The target is a CheW-like domain-containing protein from Candidatus Firestonebacteria.

Target sequence: MIQEKQFSLLLFSISGNKYFIDINFLLEIIPFQAITRLPGSSEKITGITNYRGQIIGVFDLPQILNITEDKDRKNRIIVVKNNKENFGFAVSRVFEVAYINKDDIKKSYGMFTFIASYKGEEIEVLNPAKISQEEK

Starting nanobody, numbered sequentially along the chain: EVQLVESGGGLVQPGGSLRLSCVGSGRNFVILAVGWYRQAPGQEPEFLARITLGGYADYADSVKGRFTISRDLAKSTVYLQMDYLKPEDTAVYYCNADSSSDDETAWGQGTQVTVSS

Every structure and binding outcome here is computed, not measured.

## Trial 1: S101L

We begin in the binder's CDR3, where Ser101 rests against the target's Pro31. Judged against the running best, for now the starting design, S101L confers improved predicted binding.

The leucine finds a different partner, Val94, on a target strand. Its larger, nonpolar side chain probably buries more hydrophobic surface than serine can. The gain comes even though binder Thr52 loses its hydrogen bond to the backbone of target Leu27. We carry S101L forward.

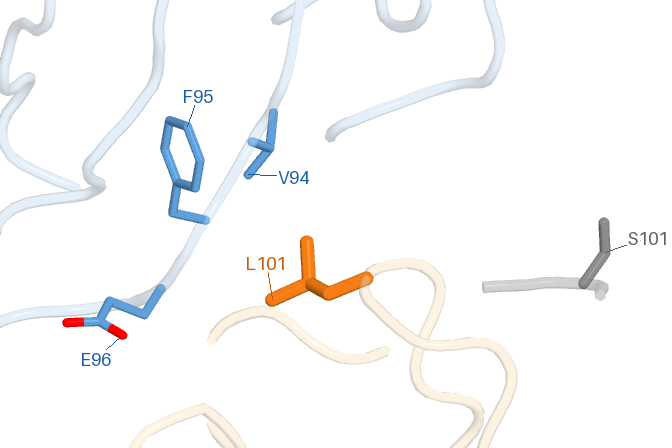
S101L near target Val94, Phe95 and Glu96, with the old binder laid onto the new pose, the old side chain gray, the new one orange and target residues blue. The close-ups each come from a single predicted structure, whose polar contacts are dashed; some don't hold up in repeat predictions, and the text doesn't count them.

## Trial 2: D58T

Over in CDR2, binder Asp58 forms a salt bridge with Arg52, in a target loop. Predicted binding after D58T is on par with that of the running best.

Threonine has no charge and only grazes the arginine, while binder Thr52 recovers its hydrogen bond to target Leu27. Either the salt bridge is worth little, or the recovered bond makes up for it. We keep Asp58.

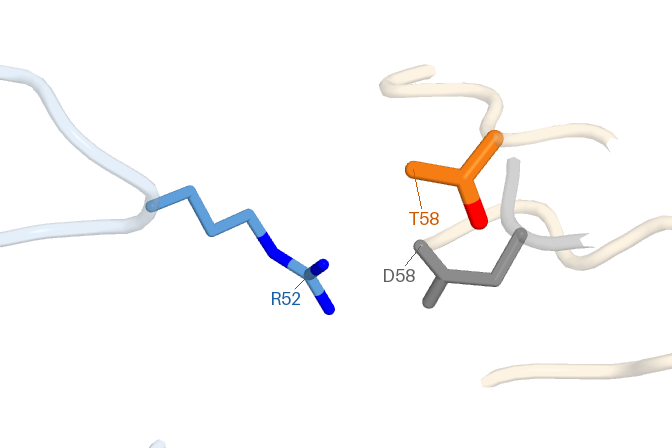
D58T beside target Arg52.

## Trial 3: L101D

Back to binder Leu101, which lies against target Val94. Comparing L101D with the running best, the predicted advantage goes to the running best.

Aspartate gives up the valine and merely brushes target Arg76. It is about the size of leucine, but its charge is costly to take out of water, so the likely trouble is a hydrophobic contact lost with little in return. Leucine stays.

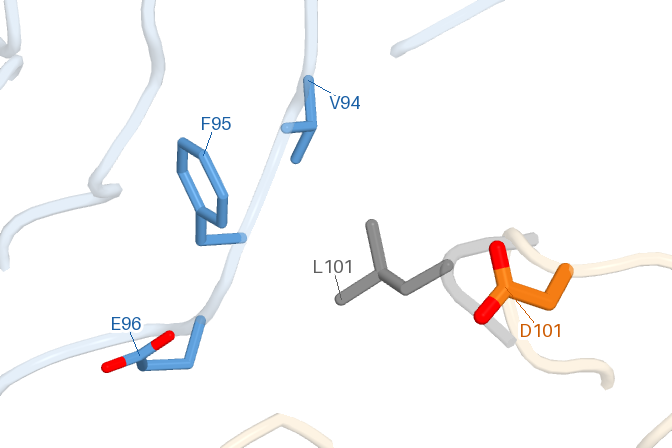
L101D with target Val94, Phe95 and Glu96.

## Trial 4: A33S

Ala33, in the binder's CDR1, has no lasting contact with the target. The predicted verdict on the A33S variant is an improved binder.

Serine makes only a glancing contact with target Glu28. A small hydroxyl might suit the neighborhood of that acid better than a methyl group does, but the contacts don't really explain the gain. A33S joins S101L in the running best.

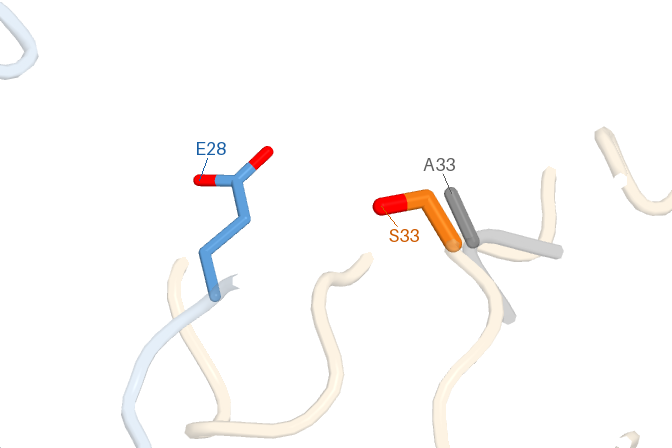
A33S beside target Glu28.

## Trial 5: D58T

With Ser33 now in place, we return to binder Asp58, still paired with target Arg52. Against the target, D58T has no predicted effect to speak of.

This time the threonine has no persistent target contact, and no compensating bond appears. That suggests the salt bridge itself contributes little, perhaps because water solvates the separated charges about as well as they satisfy each other. The running best is unchanged.

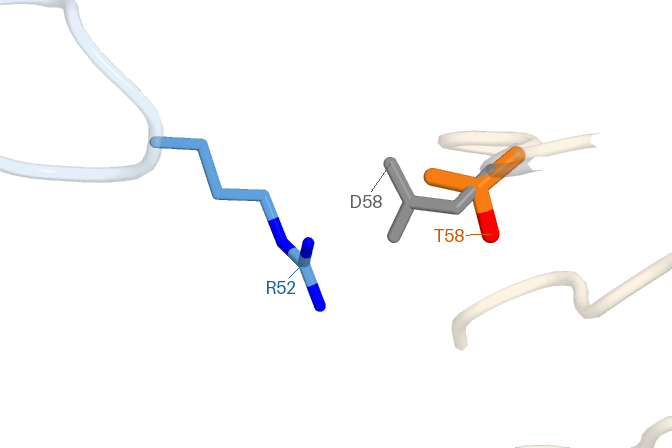
D58T and target Arg52.

## Trial 6: Y56E

Two residues away in CDR2, binder Tyr56 leans on the same target Arg52. For binding to the target, Y56E is predicted to be neutral.

Glutamate stays against the arginine, forms a salt bridge with it and also touches target Leu27. An aromatic ring and a carboxylate are both good partners for arginine, so we may simply be trading one useful interaction for another. We keep the tyrosine.

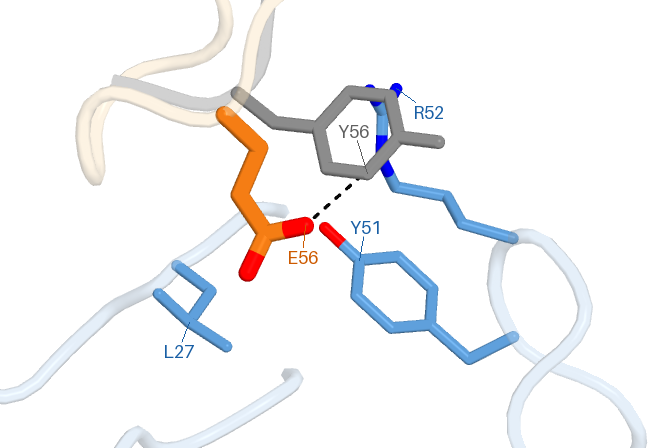
Y56E among target Leu27, Tyr51 and Arg52.

## Trial 7: Y56N

We stay with binder Tyr56 and its contact with target Arg52. Judged against the running best, Y56N confers diminished binding in the prediction.

Asparagine still touches the arginine and adds a hydrogen bond to target Tyr51, but elsewhere binder Arg27 loses a salt bridge to target Glu96. A short, neutral amide offers neither tyrosine's broad face nor glutamate's charge, which may be why it falls behind. The edit is dropped.

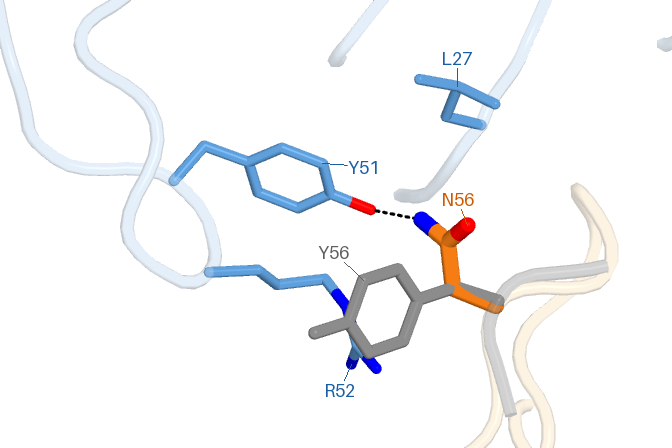
Y56N with target Leu27, Tyr51 and Arg52.

## Trial 8: D58E

Now we lengthen binder Asp58, the salt-bridge partner of target Arg52, by one carbon. After D58E, computed binding is level with that of the running best.

Glutamate preserves the bridge. Since removing the charge and extending its reach both make little difference, this looks like a forgiving position. Asp58 remains.

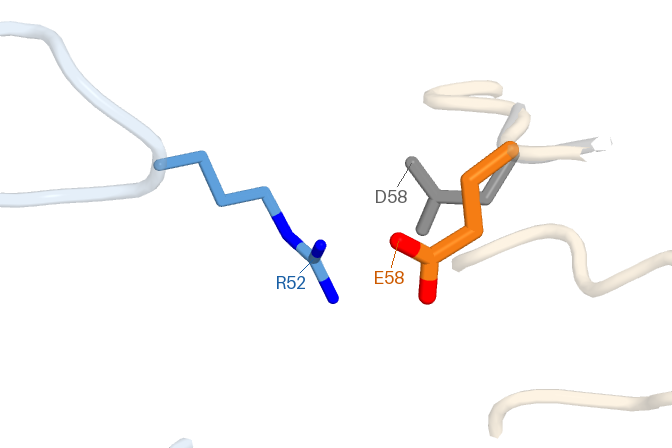
D58E next to target Arg52.

## Trial 9: T105G

Thr105, in the binder's CDR3, makes no regular contact with the target. Between T105G and the running best, the predicted result is a tie.

Glycine makes no lasting contact either. Elsewhere, binder Arg27 settles against target Glu96, binder Leu53 meets target Ile23, and binder Asp102 forms a salt bridge with target Arg76. Glycine's flexibility might allow such adjustments, but a longer list of contacts need not mean a better design. We keep Thr105.

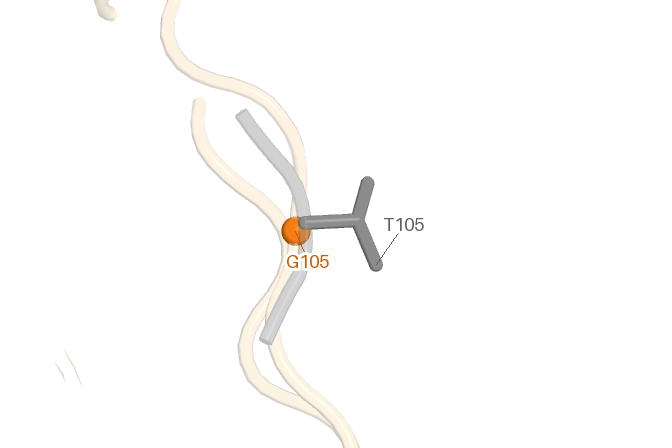
T105G, with no target residue close enough to be drawn.

## Trial 10: L101D

We revisit binder Leu101, still against target Val94, now in the design carrying Ser33. For the L101D variant, the computed verdict is an impaired binder.

Here aspartate makes a proper salt bridge with target Arg76, and binder Leu53 and Tyr56 pick up contacts with target Ile23 and Leu27, respectively. But the valine contact goes, as do the salt bridge from binder Arg27 to target Glu96 and the backbone hydrogen bond from binder Ser100 to target Arg76. Taken with the earlier trials, this suggests that hydrophobic contact serves position 101 better than charge pairing. Leu101 stays.

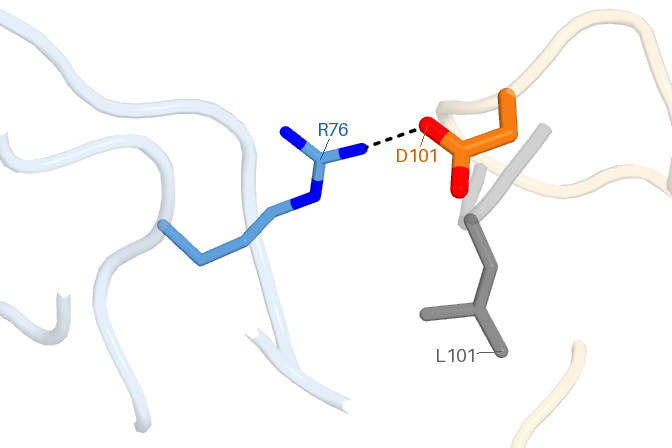
L101D beside target Arg76, with the old binder laid onto the new pose.

## Trial 11: I31R

In CDR1, binder Ile31 nestles against Ile29 and Val97, both on target strands. Against this target, I31R is predicted to be strongly unfavorable.

The variant cannot be placed on the target with any confidence, so we have no new contacts to read. The likely explanation is that a long, charged side chain cannot be accommodated among these hydrophobic residues. We keep Ile31.

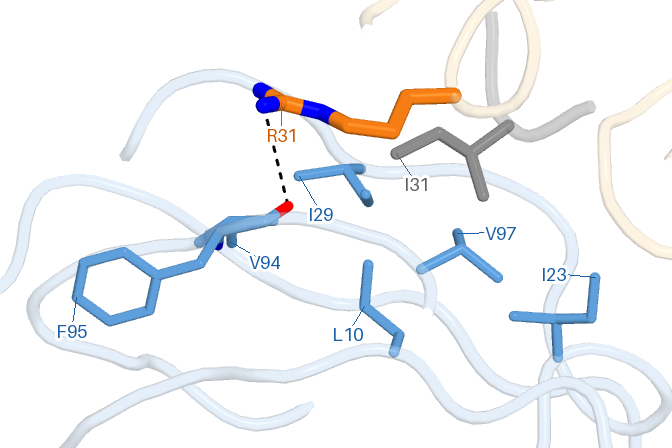
I31R with target Leu10, Ile23, Ile29, Val94, Phe95 and Val97.

## Trial 12: L53K

Binder Leu53, in CDR2, sits against the target's Leu26. For predicted binding, L53K is beneficial.

Lysine lies along target Ile23 and Leu26 and hydrogen-bonds to the backbone of each. Its carbon chain can stand in for leucine, while its amino group probably satisfies carbonyl oxygens where a short target helix gives way to a loop. Binder Ile31 also gains contact with those same residues and loses target Ile29. L53K goes into the running best.

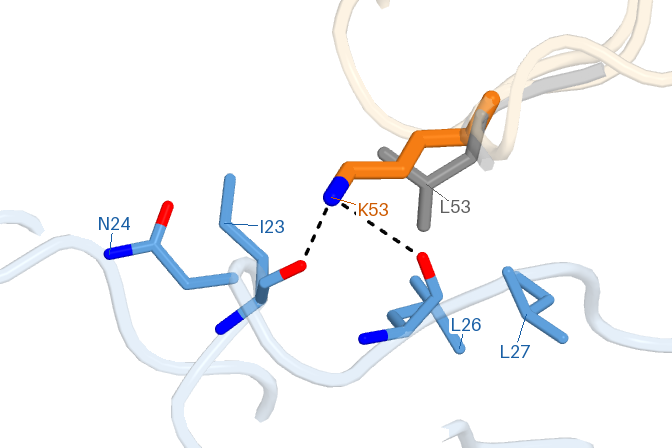
L53K beside target Ile23, Asn24, Leu26 and Leu27.

## Trial 13: N28F

Asn28, in the binder's CDR1, touches target Glu96 and hydrogen-bonds to the backbone of Val97. Judged against the running best, N28F confers greatly diminished predicted binding.

The ring lies against target Phe95 and Glu96 but cannot make that bond. Neighboring binder Arg27 loses its hydrogen bonds to target Val97 and Tyr99, and binder Ile31 leaves target Ile23. New contacts from binder Ser100 to target Pro31, and binder Leu101 to target Ile29, don't compensate. The asparagine may hold this stretch of loop in register with the target strand, and we keep it.

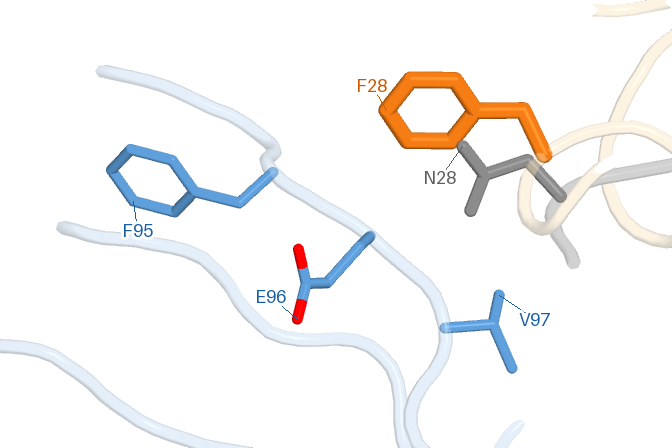
N28F along target Phe95, Glu96 and Val97.

## Trial 14: N28L

Next we give binder Asn28, with its Glu96 contact and its bond to Val97 on the target, a replacement nearer its own size. Binding after N28L is predicted to be far worse than that of the running best.

Leucine keeps the Glu96 contact, and binder Val30 gains one with target Val97. Yet the asparagine's hydrogen bond disappears again, along with those from binder Arg27 to target Val97 and Tyr99. Because leucine and phenylalanine share these losses, the missing amide is a likelier cause than bulk alone. Asn28 stays.

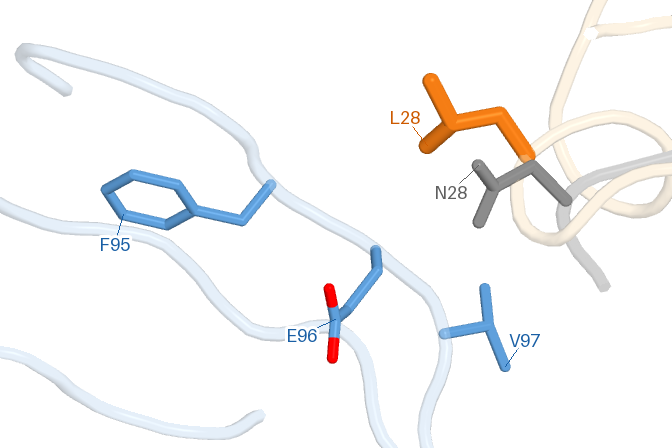
N28L along target Phe95, Glu96 and Val97.

## Trial 15: S100I

In CDR3, binder Ser100 touches target Ile29 and makes a backbone hydrogen bond to target Arg76. S100I against the running best is a predicted draw.

Isoleucine retains those interactions and also presses against target Pro31 and Arg76. The backbone bond does not need a particular side chain, which may explain the tolerance, though the contacts don't tell us why the extra surface earns nothing. We keep Ser100.

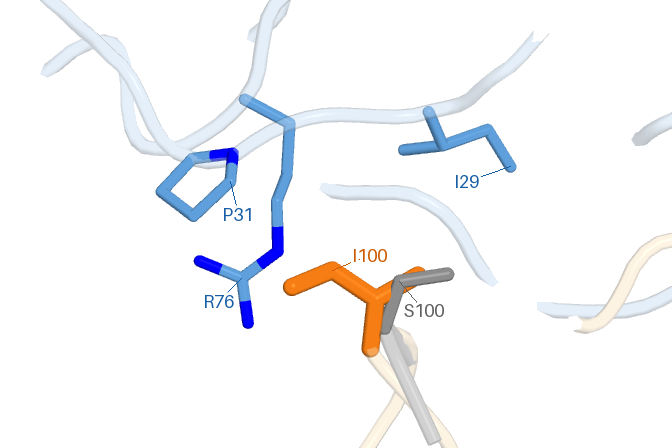
S100I among target Ile29, Pro31 and Arg76.

## Trial 16: I31V

Binder Ile31 now lies among target Ile23, Leu26 and Val97. For the I31V variant, the predicted verdict is an equivalent binder.

Valine keeps those partners and also touches target Ile29. It is one carbon smaller but still branched and nonpolar, which is apparently enough for this patch. The running best keeps isoleucine.

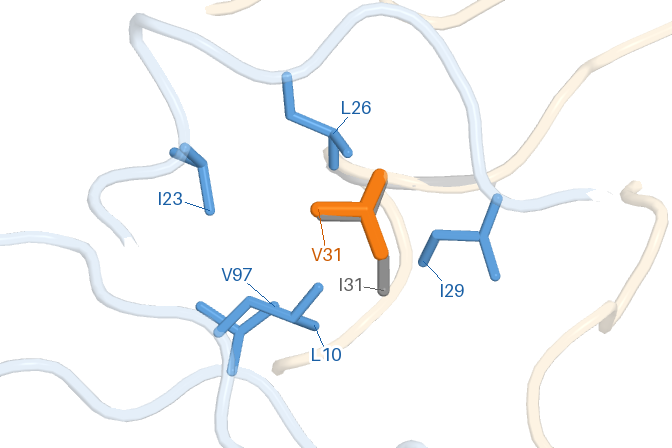
I31V surrounded by target Leu10, Ile23, Leu26, Ile29 and Val97.

## What this target wants

The best design overall is A33S/L53K/S101L. It is predicted to bind far better than the starting nanobody, with moderate confidence in the modelled interface.

Final sequence: EVQLVESGGGLVQPGGSLRLSCVGSGRNFVILSVGWYRQAPGQEPEFLARITKGGYADYADSVKGRFTISRDLAKSTVYLQMDYLKPEDTAVYYCNADSSLDDETAWGQGTQVTVSS

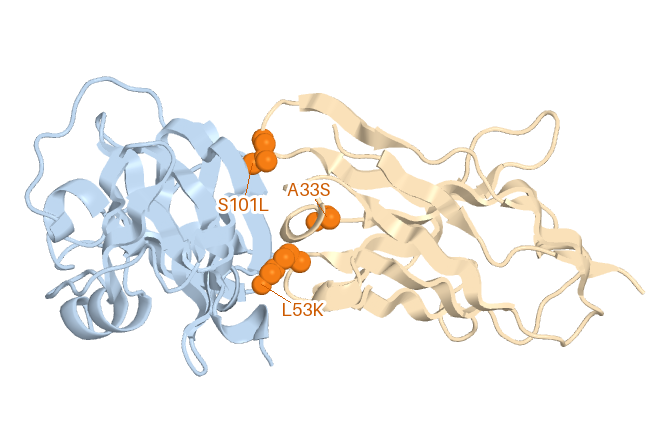
The whole final complex, with the target pale blue, the binder pale orange and the side chains that differ from the start as orange spheres.

The predictions favor branched, nonpolar side chains against the target's hydrophobic surface: isoleucine or valine at binder position 31, facing Ile23, Leu26 and Val97, and leucine at binder position 101, facing Val94. They also favor polar groups that reach the target's backbone. Binder Asn28 and Arg27 bond to the strand around Val97, and binder Lys53 combines nonpolar contact with bonds to Ile23 and Leu26. Serine is preferred to alanine at binder position 33, for unclear reasons.

Near target Arg52, the predictions allow more freedom: tyrosine or glutamate at binder position 56, and aspartate, glutamate or threonine at 58. Binder position 100 also accepts isoleucine, and 105 glycine.

On the binder, they argue against arginine at 31, hydrophobic replacements for Asn28, asparagine at 56 and aspartate at 101, even when that aspartate finds a salt bridge. Overall, they favor preserving hydrophobic contact and hydrogen bonds to the target's backbone over adding charge pairs.